# Minibinder mutations against a halobacterial DUF7542 protein

The target is a DUF7542 family protein from Halobacteria, possibly one domain of it.

Target sequence: MCPKRRPSRSNRARAPFVVSCPDCERSHAVDRPNEAVAFFRRHERLTGHAVEWERPALDVEGLRAAPTDRSLDAVISWLDEQYDDGVPLGVVTAVRSDQGVSMHETFEAIEARRLSGALYEPRDDHLQPV

Starting binder: QQKKKAAWVIRTLNLLLKALAALIRALEKEGKKTKKVKKRKRKLKHLRARFERLKRRARSKGFDPEHFERKMRQLQRVMMRMVEKFLFKR

A model of the two together, with the target as the first chain:
């Protein structure tokens, strides 16, 4: 007679999006891409270390084919067709990571475009191109 | 000097909101109900909300005219790019 297994309440087997800090050798799993941005900001504030995507999980977000033009502008325009109220910043960084661009480089390029007026935030941590 | 700049900032915000309302009306006059036109209207409404928030903050305690001028000019640059793209370049 096998003992009955007690029901488990853990539904969080594995968060699909993983970022890491190479300097701390620490990984952090999140359920949504913008949680990775929040982690990046907090970790950078506390340690001065950059965070990078380890598993950007674009298939979970439903994004399988990035445009062949690899510019940041092309990526944001492509994502804008798929999000009505702003492209999540975390998704932008995840797509750019798949193209070999660091989260830090992506944030710098975004800020330059925000200052020029080519991008703006309709709400926190979301982007819209003009 | 600060009183003049504060008055100018608030007046300019009002003028920019009036111009933005005219831009929204111009897009609505096209009469098209395509997905592209709907997205452009939504973008203009998001920008309007940002200008309105800035105007409300400008009336609160601690108003710094130079800080609000910088914020207003950044939003104005966004608006001018929208005018160029939505009405002239299509």
């Amino acid at each position: 007679m096998c003992p009955k297994r007690r029901p488990s309440r853990s539904n969080r087997a594995r968060a699909p999006f993983v970022v890491s800090c190479p300097d701390c050798e620490r990984s952090h799993a999140v359920d949504r891409p913008n949680e990775a941005v929040a982690f990046f900001r907090r970790h950078e504030r506390l340690t001065g270390h950059a965070v990078e995507w380890e598993r950007p999980a674009l298939d979970v977000e439903g994004l399988r084919a990035a445009p062949t033009d690899r510019s940041l502008d092309a990526v944001i325009s492509w994502l804008d067709e798929q999000y009505d109220d702003g492209v999540p910043l975390g998704v932008v960084t995840a797509v750019r990571s798949d193209q070999g661009v660091s989260m830090h480089e992506t944030f710098e390029a975004i800020e330059a475009r925000r200052l020029s007026g080519a991008l703006y935030e309709p709400r926190d941590d979301h982007l819209q191109p003009v | 000097q600060q009183k003049k700049k504060a008055a100018w900032v608030i007046r300019t915000l009002n003028l920019l909101l009036k111009a933005l309302a005219a831009l929204i009306r111009a897009l609505e006059k096209e009469g098209k109900k395509t997905k592209k036109v709907k997205k452009r209207k939504r973008k203009l409404k998001h920008l309007r909300a940002r200008f309105e928030r800035l105007k409300r903050r400008a009336r609160s305690k601690g108003f710094d005219p130079e800080h609000f001028e910088r914020k207003m000019r950044q939003l104005q640059r966004v608006m001018m790019r929208m005018v160029e793209k939505f009405l002239f370049k299509r």

All structures and binding effects here are computed, and would need confirming by experiment.

## The binder's second and third helices

Design 1 mutates the starting binder, our first parent, from R to N at position 77 and R to H at position 81, both in helix 3. R77 hydrogen bonds to the backbone of target L115. R81 does the same with target S116 and lies against G117, A118 and V130. The pair is predicted to be deleterious, and the parent stays. The mutant cannot be placed reliably on the target, so its contacts are unknown. Shorter side chains may fall short of those backbone groups.

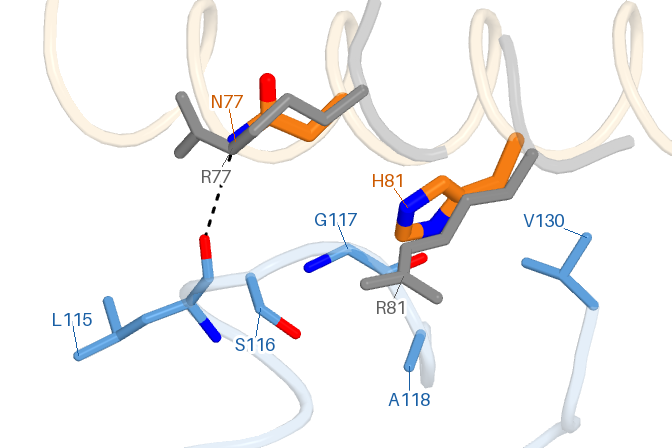
R81H and R77N near target L115, S116, G117, A118 and V130, with old side chains gray, new ones orange and target residues blue. Only one of the repeated predictions is pictured each time, with dashes for its possible hydrogen bonds; the description keeps to bonds found in a majority of the models.

Design 2 changes K to Y at position 43 and R to M at position 50, in helix 2. K43 forms a salt bridge with target D80, touches Q128 and hydrogen bonds to Y120 and the P129 backbone. R50 bonds to the backbone of target E121. Computed binding goes down sharply, and no dependable pose emerges. Both mutations remove positive charge from a helix facing acidic loops, and tyrosine cannot replace the salt bridge.

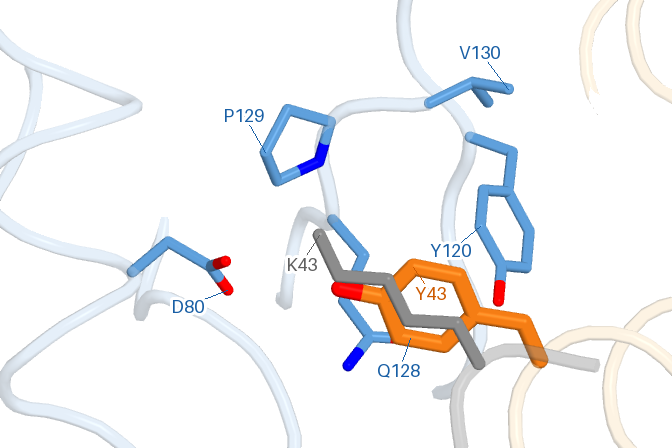
K43Y with target D80, Y120, Q128, P129 and V130.

Design 3 combines H to N at position 46 with R to N at position 77. H46 rests against target D85 and P122 and hydrogen bonds to Q128, while R77 reaches the target L115 backbone. This combination is predicted to be beneficial and becomes the parent. N46 hydrogen bonds to target D85, Q128 and the D84 backbone, whereas N77 only grazes the target. Binder L47 and L75 settle against target Y120, though binder K39 and Q74 each lose a backbone bond. A compact amide that both donates and accepts hydrogen bonds plausibly suits position 46, but its effect is not separated from that of N77.

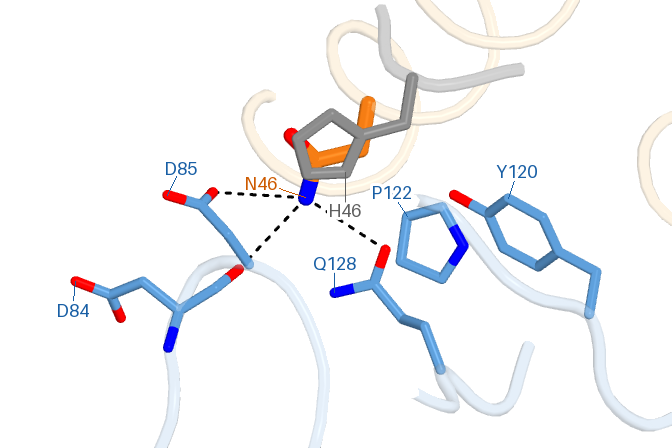
H46N among target D84, D85, Y120, P122 and Q128.

Design 4 introduces K to L at position 41 and M to L at position 82. K41 has no lasting contact with the target, while M82 lies against target Y120 and V130. The result is predicted to be strongly deleterious, with an uncertain binding pose. Leucine is hydrophobic like methionine, but shorter and branched, so it may fail to span both partners. An indirect effect from position 41 remains possible.

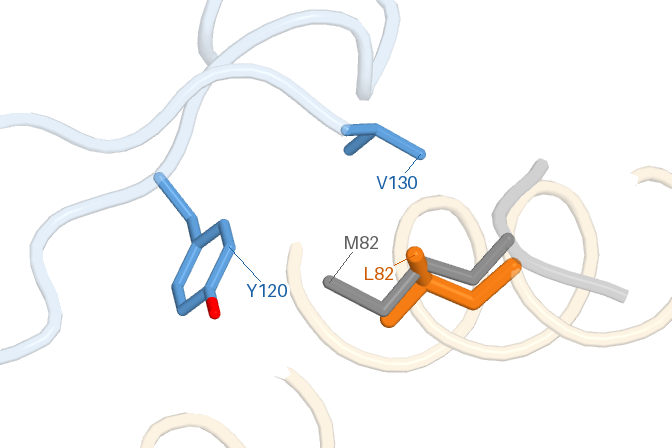
M82L beside target Y120 and V130.

Design 5 changes N to R at position 46 and N to H at position 77. N46 holds the hydrogen bonds to target D84, D85 and Q128, and N77 skims target L115, S116 and G117. Computed binding goes far down, so neither mutation is kept. No trustworthy complex is available to inspect. Arginine complements the nearby aspartates in charge, but may be too long for the space asparagine occupies.

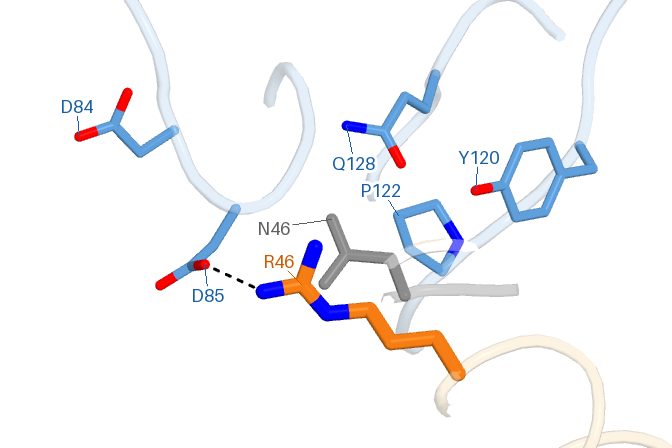
N46R among target D84, D85, Y120, P122 and Q128.

## Helix 3 near target G117 and the polar face of helix 2

Design 6 makes two helix 3 mutations, V to A at position 78 and R to L at position 81. V78 sits against target G117 and Y120, and R81 runs along G117, A118 and V130 while bonding to the S116 backbone. The pair is predicted to be neutral, and design 3 remains the parent. A78 keeps valine's partners, while L81 retains target G117 and V130 without the hydrogen bond. Elsewhere, binder R50 gains a salt bridge to target E121 and binder L75 leaves target Y120. Gains and losses may roughly cancel.

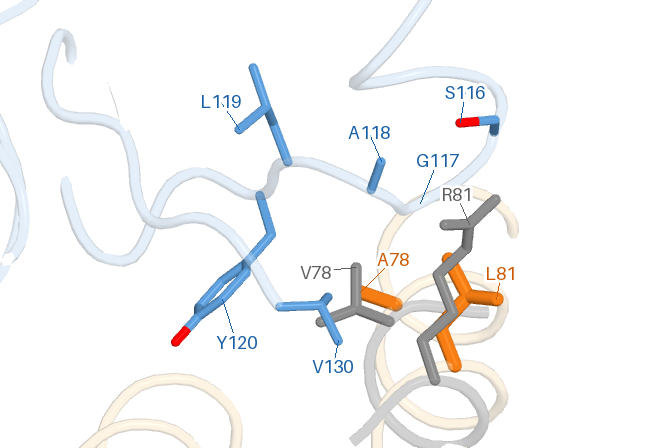
R81L and V78A with target S116, G117, A118, L119, Y120 and V130.

In design 7, the mutations are N to Y at position 46 and R to M at position 81. The parent's N46 bonds to target D84, D85 and Q128, and its R81 to the target S116 backbone. A strongly deleterious effect is predicted, and the binder's placement becomes unreliable. Since a hydrophobic residue at 81 is tolerated in design 6, the bulky ring at 46 is the likelier cause.

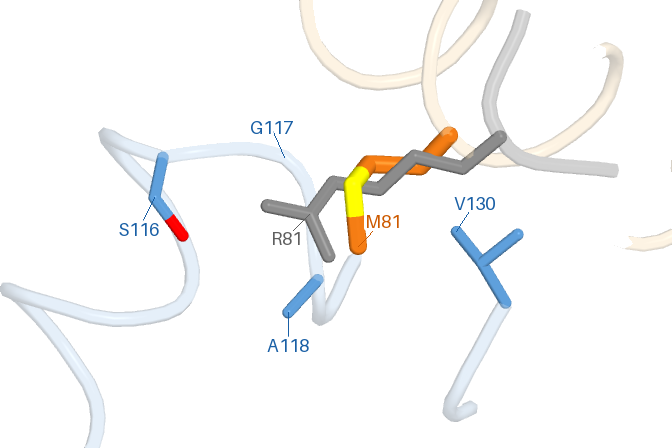
R81M near target S116, G117, A118 and V130.

Design 8 changes R to I at position 42 and K to L at position 85. R42 makes a salt bridge with target D85. Binder K85 touches target V130 and hydrogen bonds to its backbone. Computed binding goes down, and the parent is retained. I42 leans on target D84 and L85 still touches V130, but neither side chain can make polar bonds. Binder N46 also loses its bond to target D85. A new salt bridge from binder K39 to target D84 apparently does not compensate.

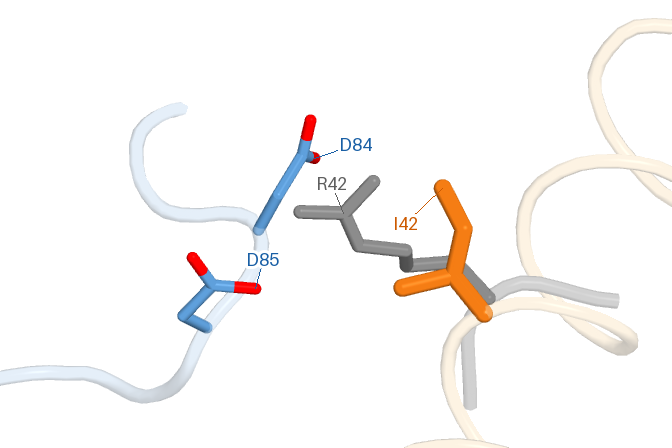
R42I beside target D84 and D85.

Design 9 swaps K to R at position 43 and R to K at position 81. K43 pairs with target D80, touches Q128 and bonds to the backbones of P129 and V130. R81 covers target S116 to A118, along with V130. These swaps are predicted to be highly deleterious, leaving no credible pose. Both preserve charge, so shape probably matters. Arginine's broad, flat tip may not fit where lysine's small amino group meets several acceptors.

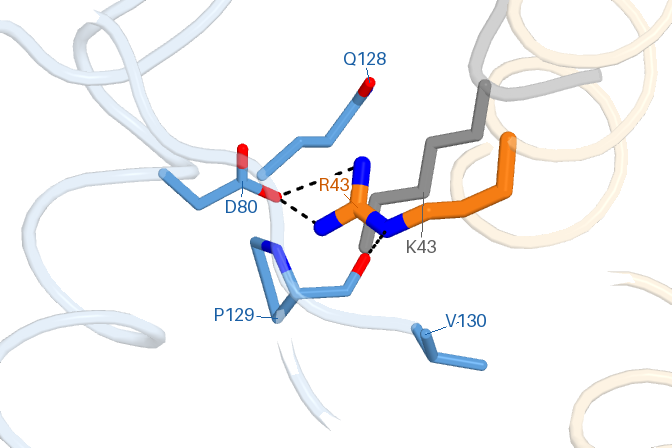
K43R with target D80, Q128, P129 and V130.

Design 10 pairs N to F at position 46 with R to K at position 81, replacing the amide bonded to target D84, D85 and Q128 and the arginine bonded to target S116. Computed binding goes down steeply, and the pose is unresolved. Phenylalanine offers no hydrogen bonds to these polar neighbours, consistent with position 46 favoring a small polar residue. However, K81 also appears in design 9 and could contribute to both losses.

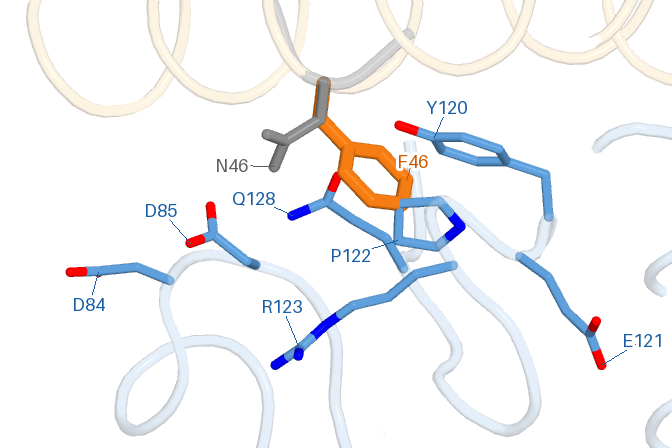
N46F, with the variant laid onto the earlier design's pose, among target D84, D85, Y120, E121, P122, R123 and Q128.

## Around target Y120 and D80

Design 11 changes L to R at position 47 and R to F at position 50. Both parent residues touch target Y120. L47 also hydrogen bonds to it through its own backbone, and R50 bonds to the target E121 backbone. The mutations are predicted to be severely deleterious, with no reliable arrangement of the two chains. A charge at 47 may disturb the nonpolar cover over the tyrosine, and a rigid ring at 50 may crowd the loop.

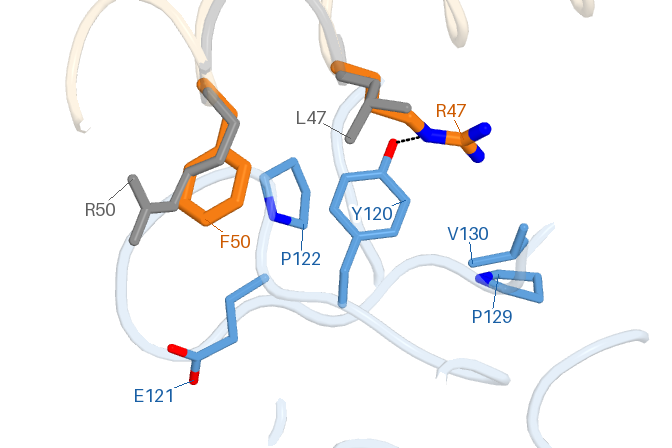
R50F and L47R near target Y120, E121, P122, P129 and V130.

Design 12 tries L to I at position 47 and M to L at position 82. L47 and M82 both contact target Y120, and M82 also reaches V130. Computed binding goes down by a wide margin. I47 still touches the tyrosine but loses the backbone hydrogen bond, and L82 reaches only V130. Binder N46 loses its bonds to target D85 and Q128, while binder Q74 and N77 gain contacts around target L115. Small shape changes around Y120 seem to shift the wider interface.

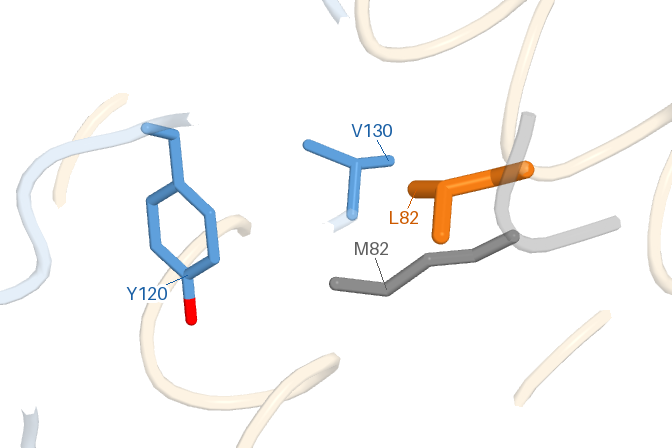
M82L with target Y120 and V130.

Design 13 combines R to Q at position 50 with M to L at position 82. R50 contacts target Y120 and the E121 backbone, and M82 spans target Y120 and V130. The prediction is strongly deleterious, and the pose cannot be trusted. L82 now accompanies a large loss with three different partner mutations, which suggests that methionine's reach matters, although L82 is never tested alone.

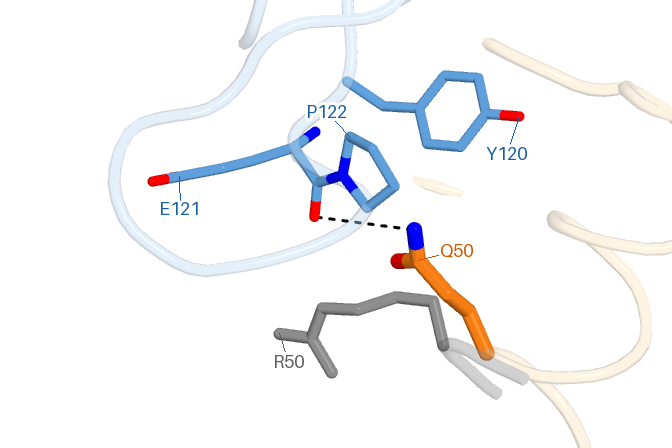
R50Q beside target Y120, E121 and P122.

Design 14 changes K to E at position 39 and L to Y at position 75. K39 forms a salt bridge with target D80 and bonds to the backbones of D80 and Y83. L75 touches target Y120. Computed binding goes down, leaving design 3 as the parent. Y75 keeps that contact and adds a bond to the target E121 backbone, and binder R50 gains salt bridges to target E121 and D124. But E39 puts a negative charge beside target D80, and binder R42 loses its salt bridge to target D85. The damage along this acidic patch probably outweighs the gains.

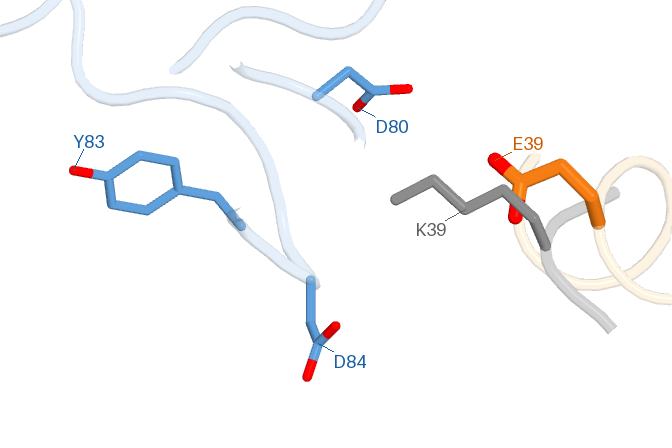
K39E near target D80, Y83 and D84.

## The target loop from G117 to D124

Design 15 introduces R to A at position 50 and V to S at position 78. R50 lies against target Y120 and bonds to the E121 backbone, while V78 touches target G117 and Y120. Computed binding goes up, and this design becomes the parent. S78 keeps valine's partners and adds a hydrogen bond to the target G117 backbone. A50 hardly meets the target, but binder R53, a helical turn along, now bonds to the E121 backbone. Binder L47 loses its backbone bond to target Y120, and L75 loses its contact there. Alanine may make room for R53 while serine satisfies an exposed backbone group, though their contributions cannot be separated.

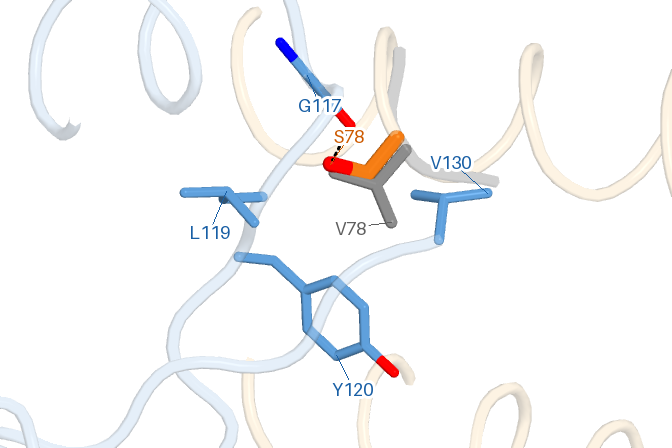
V78S with target G117, L119, Y120 and V130.

Design 16 changes E to I at position 30 and A to H at position 50. E30, in helix 1, makes no persistent target contact, and A50 just brushes target E121. The pair is predicted to be strongly deleterious. I30 makes no lasting contact either. H50 bonds to the target E121 backbone, but binder R53 loses its hold on E121 and R123, and binder N46 its bond to target D85. Histidine appears to displace more useful contacts than it supplies.

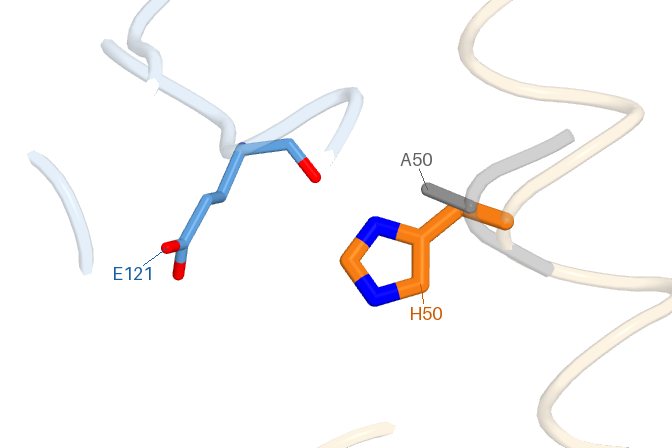
A50H beside target E121.

Design 17 combines A to H at position 50 with K to E at position 71. A50 has only its slight contact with target E121, and K71 has no stable partner on the target. Computed binding goes down markedly. E71 remains unengaged, and H50 merely skims target Y120, E121 and P122. Binder R53 loses target E121, R123 and its salt bridge to D124, suggesting that the ring interferes even without forming a bond itself.

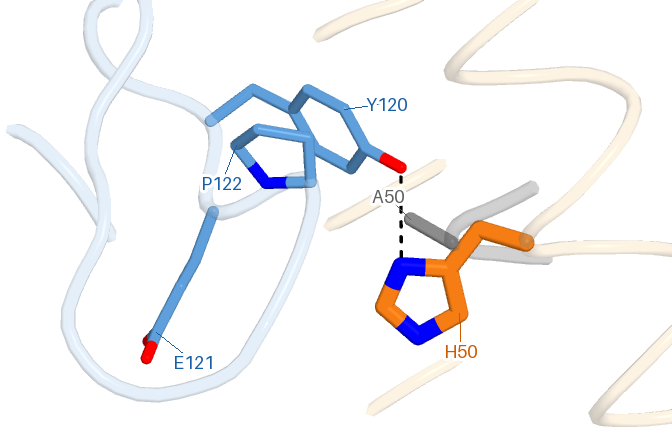
A50H near target Y120, E121 and P122.

Design 18 changes T to V at position 12 and A to H at position 50. T12, in helix 1, does not steadily touch the target, and A50 sits lightly by target E121. A large deleterious effect is predicted, so the parent stays. V12 gains no contact. H50 rests on target E121 and bonds to its backbone, while binder R53 loses target E121 and D124, and binder N46 loses target D85. The same loss with three different partners, none contacting the target, points to histidine as the likely cause.

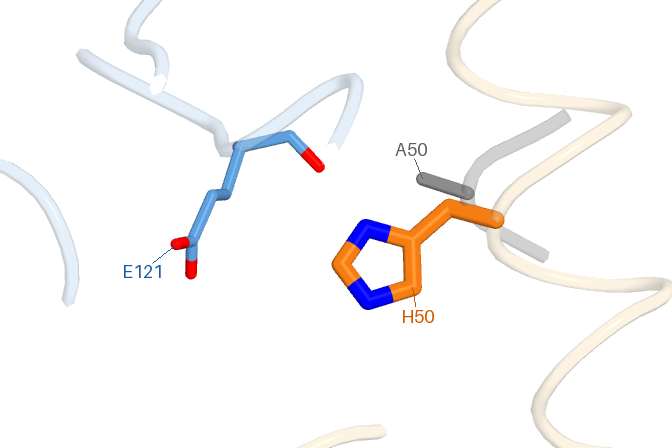
A50H with target E121.

## What this interface favors

Design 15 is the best overall, with far stronger predicted binding than the starting binder and a confidently modelled interface. It carries H to N at position 46, R to A at position 50, R to N at position 77 and V to S at position 78.

Final binder: QQKKKAAWVIRTLNLLLKALAALIRALEKEGKKTKKVKKRKRKLKNLRAAFERLKRRARSKGFDPEHFERKMRQLQNSMMRMVEKFLFKR

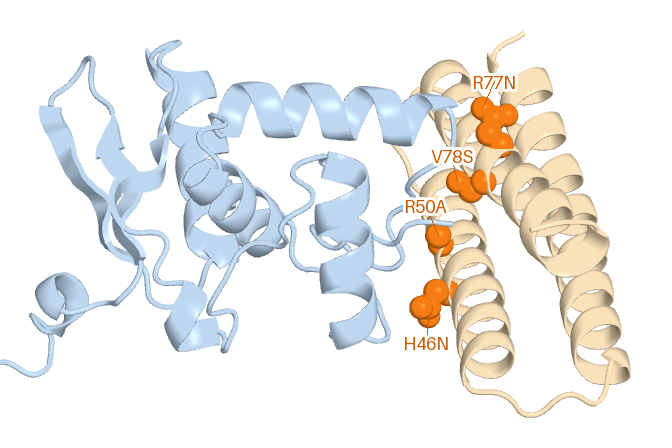
The whole final complex, with the target pale blue, the binder pale orange and side chains that differ from the start as orange spheres.

On binder helix 2, the predictions favor positive residues facing the target's aspartates: K39 and K43 at D80, R42 at D85 and R53 at D124. Position 46 appears to suit a compact amide that bonds to target D84, D85 and Q128. Alanine at 50 seems to leave R53 free to engage the target loop from E121 to D124.

Around target Y120, the favored binder residues are nonpolar L47 and M82, with M82 also reaching target V130. On helix 3, N77, S78, R81 and K85 bond to the target backbone at L115, G117, S116 and V130, respectively. Position 81 has some latitude, since leucine there is predicted to be neutral alongside A78.

The predictions disfavor negative charge near target D80, large side chains at binder position 46, histidine at 50, and the loss of both R42 and K85 to hydrophobic residues. Even conservative swaps, such as arginine at 43 or leucine at 82, accompany large computed losses. Because every design changes two residues, these preferences are inferences, firmest where a mutation recurs with different partners.